Q: The target is a type II toxin-antitoxin system RelE/ParE family toxin from Kaistella sp.: MEFRVKLSDKAKNDFQNILNFYEPIREGLGFEVQDEVLTYLDSLKNDAYIYQKRIEDIRSCFTKRFHFGIFYFIDETEKIIRVIGIINTKEDIQKIKNRYKK

The starting design is an 87-residue minibinder: QSDWPFIRSLLRGLASFLARLARRLRRRGDPEGARRVEAVLERLRRAAADPSIDVLEVFDQARRVLADHPDEERGQRFVRYAPRRIQ

Folding the sequences together gives this model.
């Protein structure tokens, strides 16, 4: 059974920030980063459990080309993968922990 | 729903891709193909500036124009993920 992927408001802003940061560097670069991130987000629909928990119940996968971490937890009841962060691995992972607090 | 920043970023990313595709098509001597791509590009840009525009229809138009360009693997992949429905 396939899970749905939903981004939190902060994760949606993270995704927008990719374009805002990378597109001015070189036309098309923001698209390339977004494309890679979307590919990994799509894979979570069937593969969310294969990635390790990194912070409490938060799991992460890391994109190979642009080194983004996609941080999510699994809502078993609703069958939803809840993505709470999409940040470059150079950023402070502590900000993800603060987003997870219930 | 507060999906607008995400939707706008998809529109802008896809617009960046289509702008580059249209330029390639003109360089390759396919101005008709380029004009079809440019029409969708303009719709994407308008939708990114105006949240009242039916963005799902614009993404469908992008899928249709990219169907003419099967070798554009990144564009093909990108439009597969673009929303068809919010719910």

How does it sit?

A: Mainly on two of its helices. From helix 1, F6, L10 and F17 lie against the target's F15 or F31. From helix 4, F78 and Y81 cover the target's F31, L38 and L41. Binder D3, R23 and R77 form salt bridges with target K12, E27 and D35. All structures and binding effects here are computed estimates that only experiments could confirm.

Q: What is the expected effect of G13→A + Y81→F + R85→L on binding?

A: It is expected to enhance binding greatly, and this becomes the current lead. In helix 1, A13 settles against the target's L19, which glycine only grazed. In helix 4, F81 keeps tyrosine's contacts with target L38, L41 and D42, while L85 brushes V5, L7, K12 and L38, where arginine had no steady partner. More nonpolar surface plausibly suits these largely hydrophobic patches, but no single edit can take the credit.

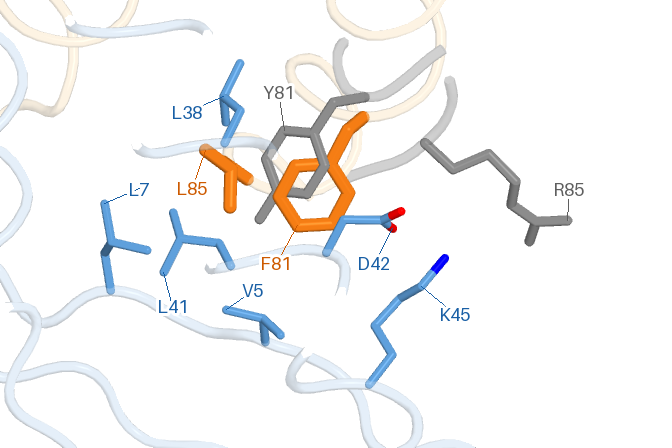
Y81→F and R85→L near target V5, L7, L38 and L41, with old side chains gray, new ones orange and target residues blue. In every panel, a dashed line is a polar contact in that particular model; a bond that most other predictions lack is treated as absent in the text.

Q: Is the binder improved by F6→N + R12→G + A13→G?

A: It appears not; predicted binding worsens sharply. The F6 ring lay against the target's L7, K12 and F15, whereas asparagine keeps only K12. G12 loses a hydrogen bond to target N20, and both glycines barely reach L19. Two glycines may also loosen helix 1.

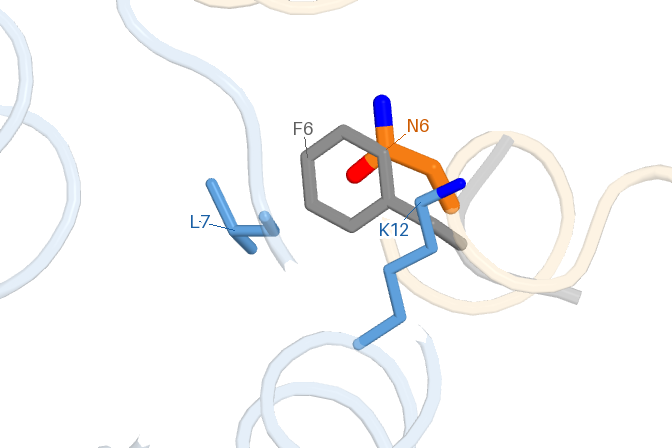
F6→N near target L7 and K12, with the old binder laid onto the new pose.

Q: Characterise the binding outcome of D3→A + R12→M + R23→K.

A: Impaired binding is predicted. A3, in the binder's opening loop, gives up the salt bridge to target K12. M12 loses the hydrogen bond to target N20 and only skims L19, while K23 preserves the bridge to E27. The lost contacts at 3 and 12 are both suspects.

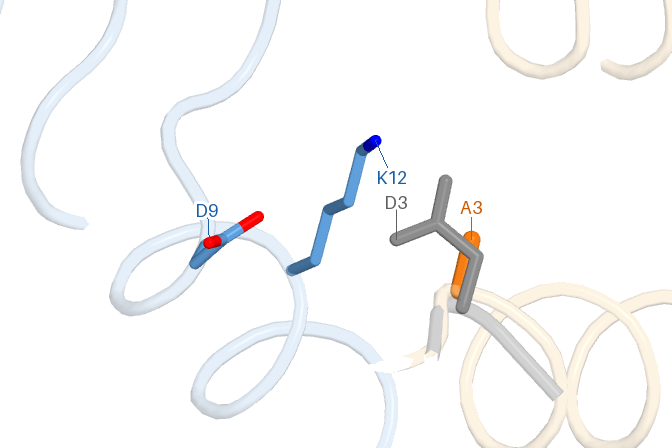
D3→A near target D9 and K12.

Q: In which direction does Q1→N + L14→F + F78→Y push binding?

A: Nowhere; the prediction stays about level, so the current lead stands. Y78 keeps phenylalanine's packing on the target's F31 and L38 and adds a hydrogen bond to Q34. F14 just grazes target F31, and position 1 has no steady contact either way. An extra hydrogen bond need not bring a net gain.

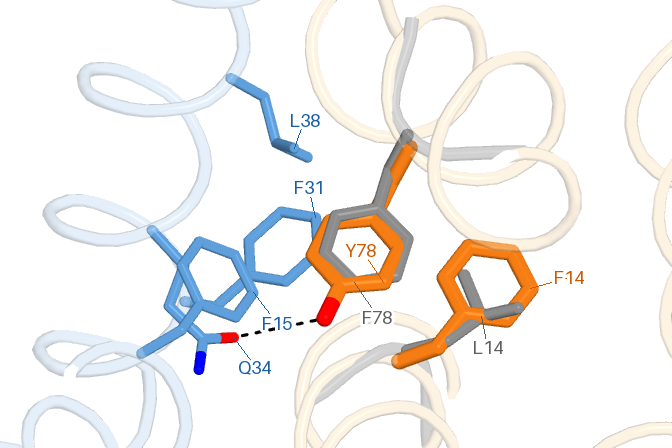
F78→Y and L14→F near target F15, F31, Q34 and L38.

Q: Should D3→E + F6→E + S9→T be carried forward?

A: No; the set is predicted to undermine binding severely. Previously D3 paired with the target's K12, F6 covered L7, K12 and F15, and S9 rested on Q16. The variant cannot be placed reliably, so its contacts are unknown. Putting a charge where a ring met hydrophobic residues is one possible cause.

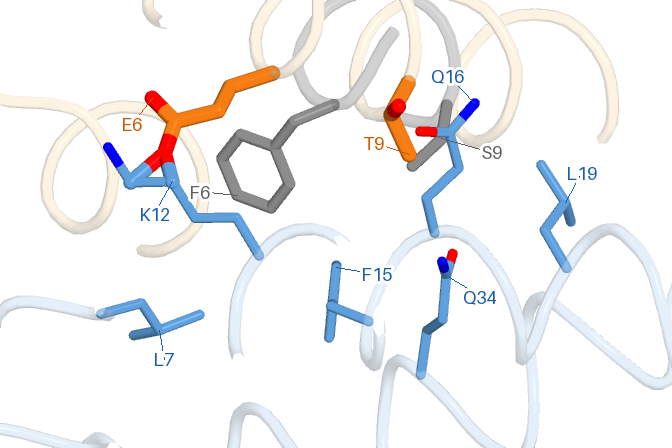
F6→E and S9→T with target L7, K12, F15 and Q16.

Q: Is binding gained or reduced with R84→E?

A: Gained, in the prediction, and this becomes the current lead. Arginine in helix 4 put a positive charge beside the target's K45, and glutamate turns that likely repulsion into a salt bridge. Nearby, binder R80 now pairs with target D42, and F81 reaches K45. With only one edit, the gain belongs to this charge reversal.

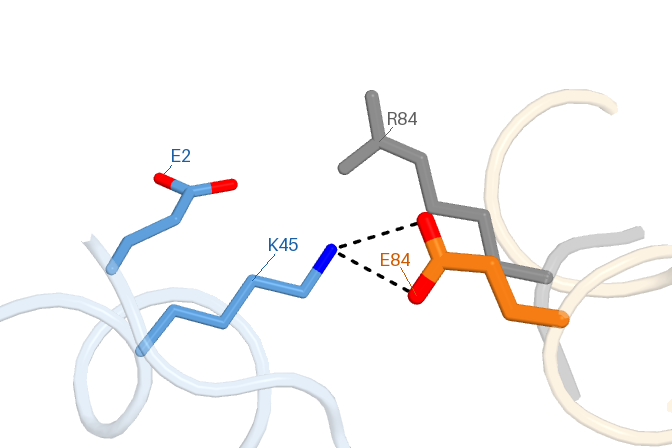
R84→E near target E2 and K45.

Q: What is the expected effect of S9→P + R74→H + G75→H?

A: It is expected to diminish binding greatly. In helix 4, H74 trades a salt bridge with the target's D35 for a hydrogen bond, and H75 presses on F31. P9 still touches target Q16, but helix 1 loses contacts with F15, L19 and E23. Proline lacks the backbone hydrogen a helix needs, which may explain that loosening.

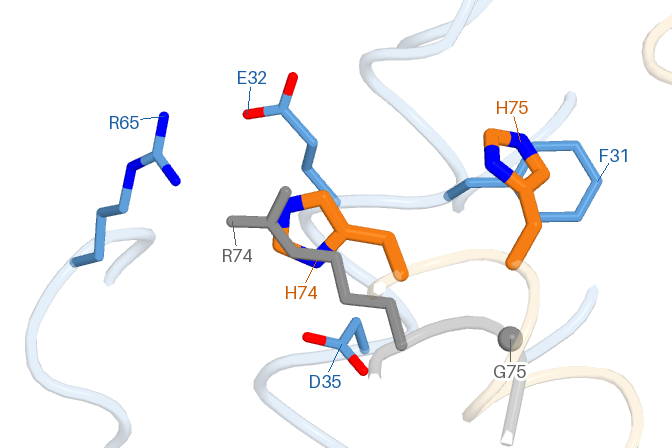
R74→H and G75→H near target F31, E32, D35 and R65.

Q: Does R77→L improve the binder?

A: It appears not; predicted binding hardly changes, and R77 stays. Leucine loses the salt bridge to the target's D35, but keeps L38 and T39 and adds D42. Either the bridge is worth little or the new packing makes up for it.

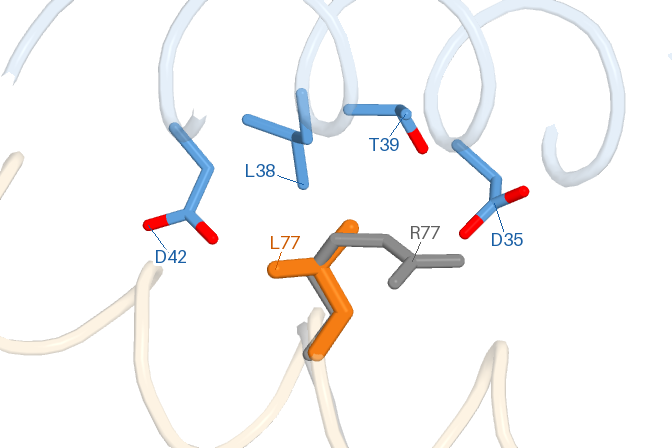
R77→L near target D35, L38, T39 and D42.

Q: How would you characterise the outcome of R74→Y?

A: Impaired binding, as modelled. Arginine paired with the target's D35, though it also sat near the like-charged R65. Tyrosine lies against F31 and D35 without the bridge, and binder R77 slips off target L38. A bulky ring may fit poorly here, or fail to repay the lost charge pair.

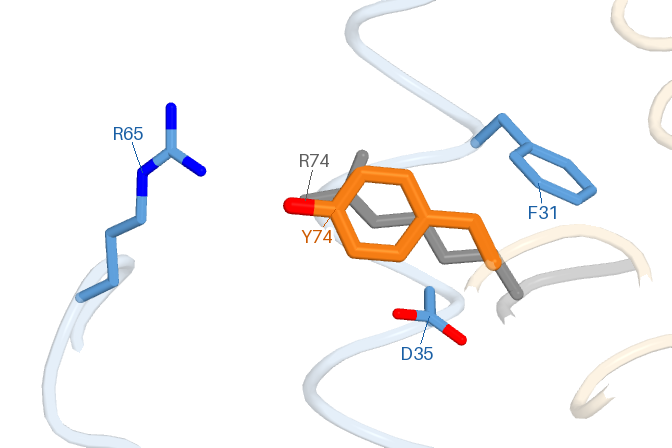
R74→Y near target F31, D35 and R65.

Q: Which way does R23→L push binding?

A: Predicted binding stays put, and the edit is dropped. Arginine in helix 1 paired with E27 in a target loop, while leucine finds no steady partner. That bridge seems dispensable, perhaps because water competes well for charges at an interface's rim.

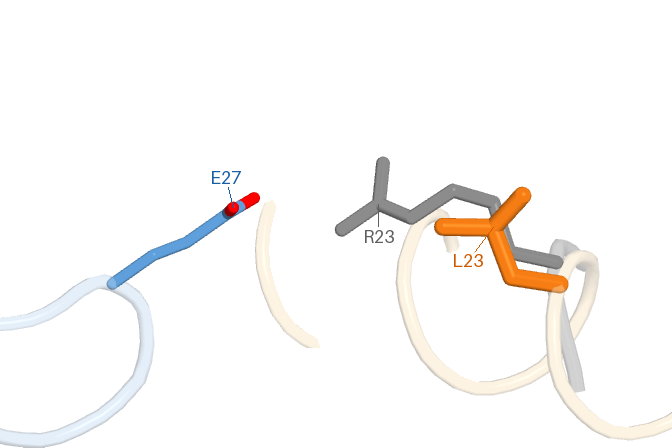
R23→L near target E27.

Q: Should F6→L + F78→Q + F81→R go into the design?

A: No; together they are predicted to undermine binding badly. L6 still touches the target's K12 and F15, and Q78 keeps F31 while hydrogen bonding to Q34. R81 gains a salt bridge to target D42 but abandons L38, L41 and K45, and binder R80 loses its own bridge to D42. The new polar bonds apparently cannot make up for three aromatic rings.

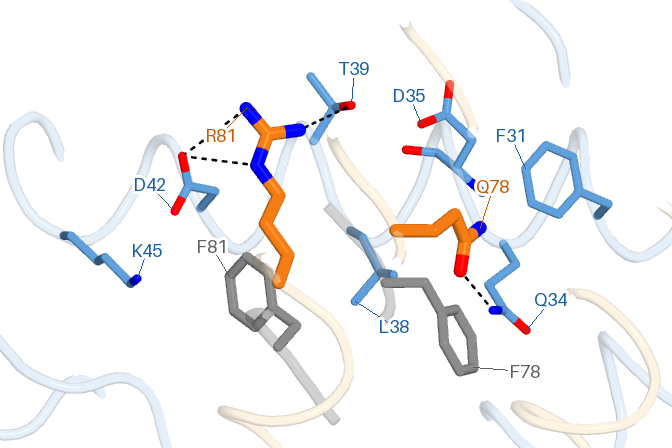
F81→R and F78→Q near target F31, Q34, L38, D42 and K45.

Q: Is binding gained or reduced with F6→R + S9→R + P83→V?

A: Greatly reduced, by prediction. R6 touches the target's K12 and Q16 but leaves F15, as does binder L10, and D3 loses its bridge to K12. R9 adds a hydrogen bond to target Q16, while position 83 stays clear of the target. Uncovering F15 and bringing positive charge near K12 could both hurt.

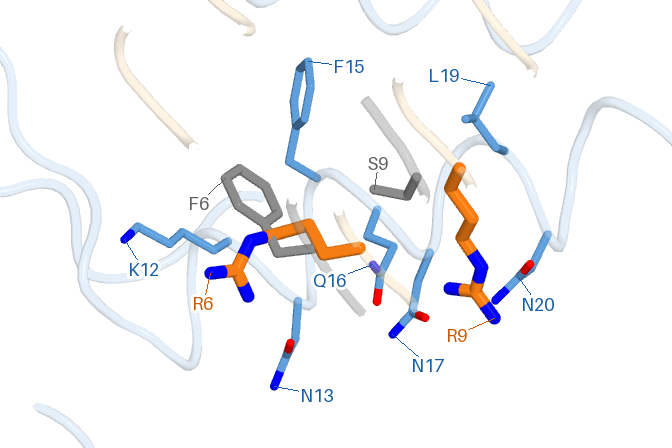
F6→R and S9→R near target K12, F15, Q16 and L19.

Q: What effect is expected from A13→N + R74→D + E84→R?

A: Much weaker binding is expected. N13 keeps the target's L19 and adds F31 and a hydrogen bond to Q34. However, D74 puts an acid against target D35, and R84 brings positive charge back beside K45. Two salt bridges become like-charge pairings, a likely cost that obscures any effect of N13.

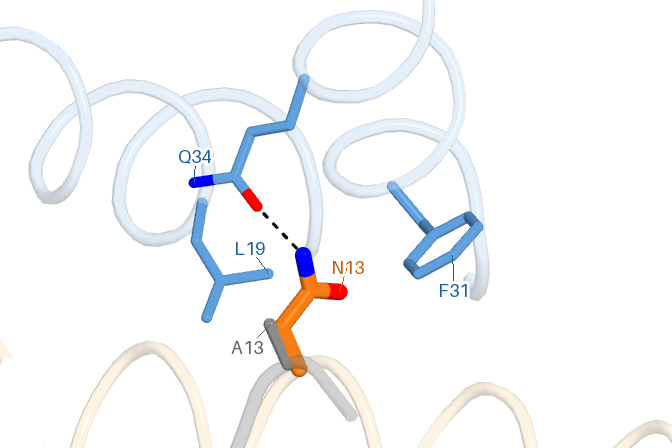
A13→N near target L19, F31 and Q34.

Q: Is the binder improved by D3→A alone?

A: It appears not; the prediction is much the same, so D3 remains. Alanine loses the bridge to the target's K12 but also removes a charge near D9, and the two may cancel. Since position 23 also tolerates change, R12→M becomes the likelier culprit in the earlier D3→A + R12→M + R23→K round, though it is never isolated.

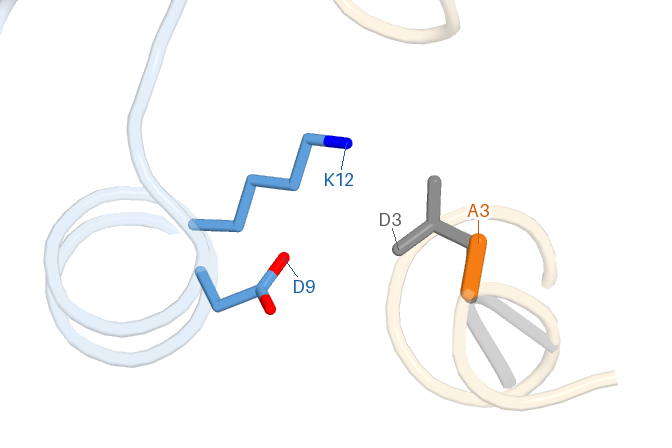
D3→A near target D9 and K12.

Q: Characterise the outcome of F6→N + R74→Q + G75→I.

A: Severely impaired binding is predicted. N6 again holds only the target's K12, and helix 1 loses contacts with F15, L19 and E23. Q74 touches target D35 without a salt bridge, and I75 makes no steady contact. Losing the ring at 6 is a recurring suspect, although always accompanied by other edits.

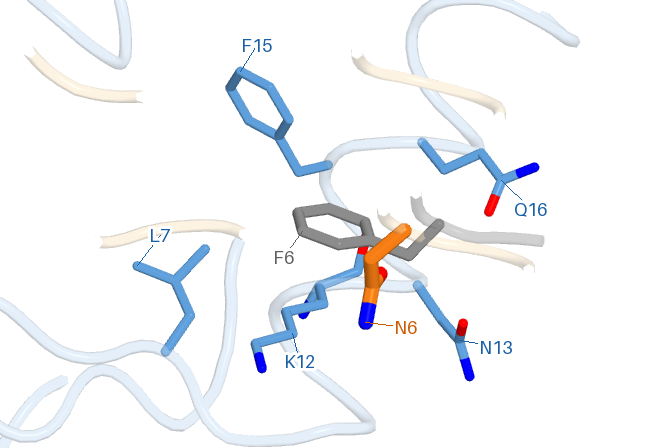
F6→N near target L7, K12, F15 and Q16.

Q: In which direction does S2→I + R74→A + F78→Y move binding?

A: Upward, in the prediction, making this the current lead. Y78 extends from the target's F31 to Q34 and L38, hydrogen bonding to Q34. A74 still touches target D35, shedding both the salt bridge and the charge near R65. Position 2 makes no steady contact. Because Y78 appeared earlier in a neutral set, the combination may matter, with a small residue at 74 perhaps letting helix 4 settle.

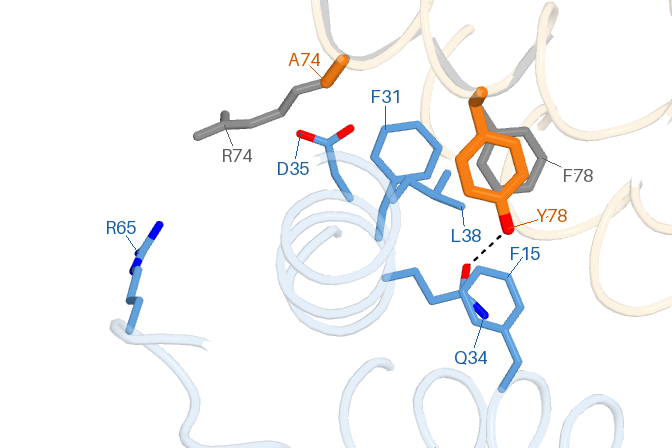
F78→Y and R74→A near target F31, Q34, D35, L38 and R65.

Q: Should F6→Y be adopted?

A: It is optional; predicted binding seems unaffected, and F6 is kept. Tyrosine retains the target's K12 and F15 while losing L7, and binder D3 loses its salt bridge. Preserving an aromatic ring against F15 may be why this swap is tolerated.

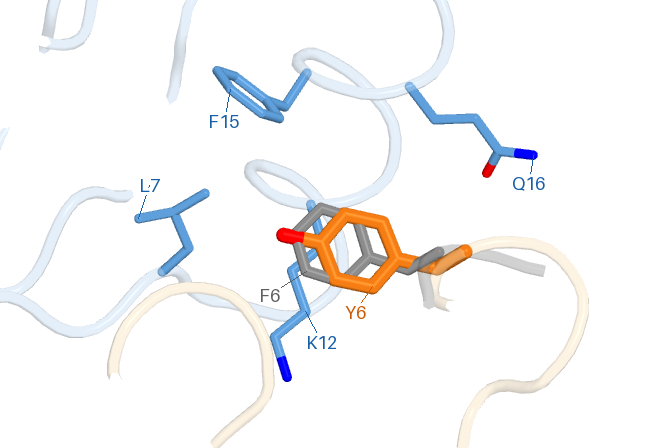
F6→Y near target L7, K12, F15 and Q16.

Q: Is binding gained or reduced with G75→L + R77→H + E84→I?

A: Heavily reduced, as modelled, and the binder shifts position. L75 presses on the target's F31, which glycine barely met. H77 keeps a hydrogen bond to target D35 but loses the salt bridge and its packing on L38 and T39. I84 touches target D42, giving up the K45 bridge and a hydrogen bond to V5's backbone. Losing E84 probably costs, and bulk at 75 may contribute to the shift.

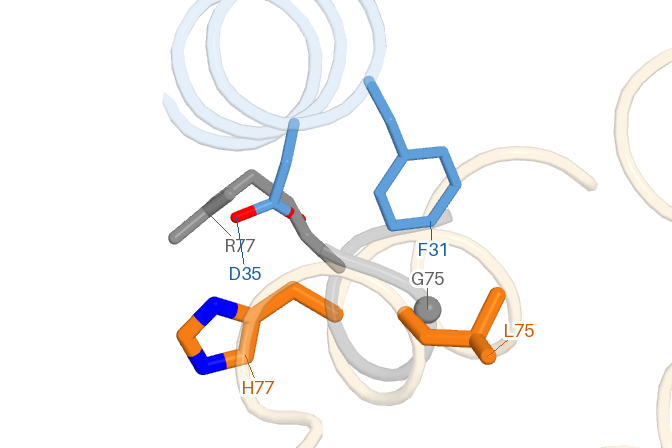
R77→H and G75→L near target F31 and D35, with the old binder laid onto the new pose.

Q: Which design is best overall?

A: The one carrying S2→I + G13→A + R74→A + F78→Y + Y81→F + R84→E + R85→L. It is predicted to bind far better than the start, with a confidently modelled interface: QIDWPFIRSLLRALASFLARLARRLRRRGDPEGARRVEAVLERLRRAAADPSIDVLEVFDQARRVLADHPDEEAGQRYVRFAPELIQ

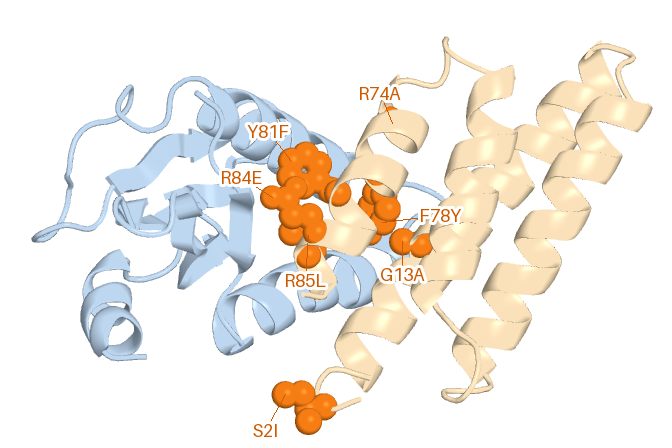
The whole final complex, with the target pale blue, the binder pale orange and side chains that differ from the start as orange spheres.

Q: What does this target want from a binder?

A: The predictions favor hydrophobic packing from two helices, supported by matched charges. In helix 1, that means an aromatic residue at 6 and L10 against the target's F15, alanine at 13 against L19, and F17 against F31. In helix 4, they favor an aromatic at 78 over the target's F31 and L38, with tyrosine also reaching Q34, then F81 over L38 and L41, and L85 by L7. The clearest single gain is glutamate at 84, facing target K45. Alanine at 74 does well in combination, while the salt bridges from binder positions 3, 23 and 77 each appear replaceable.

They disfavor positive charge at 84 and tyrosine at 74. On the weaker evidence of combined edits, they also argue against polar or charged replacements for the rings at 6, 78 and 81, an acid facing target D35, bulk at 75, giving up binder R12, and proline or extra glycine in helix 1.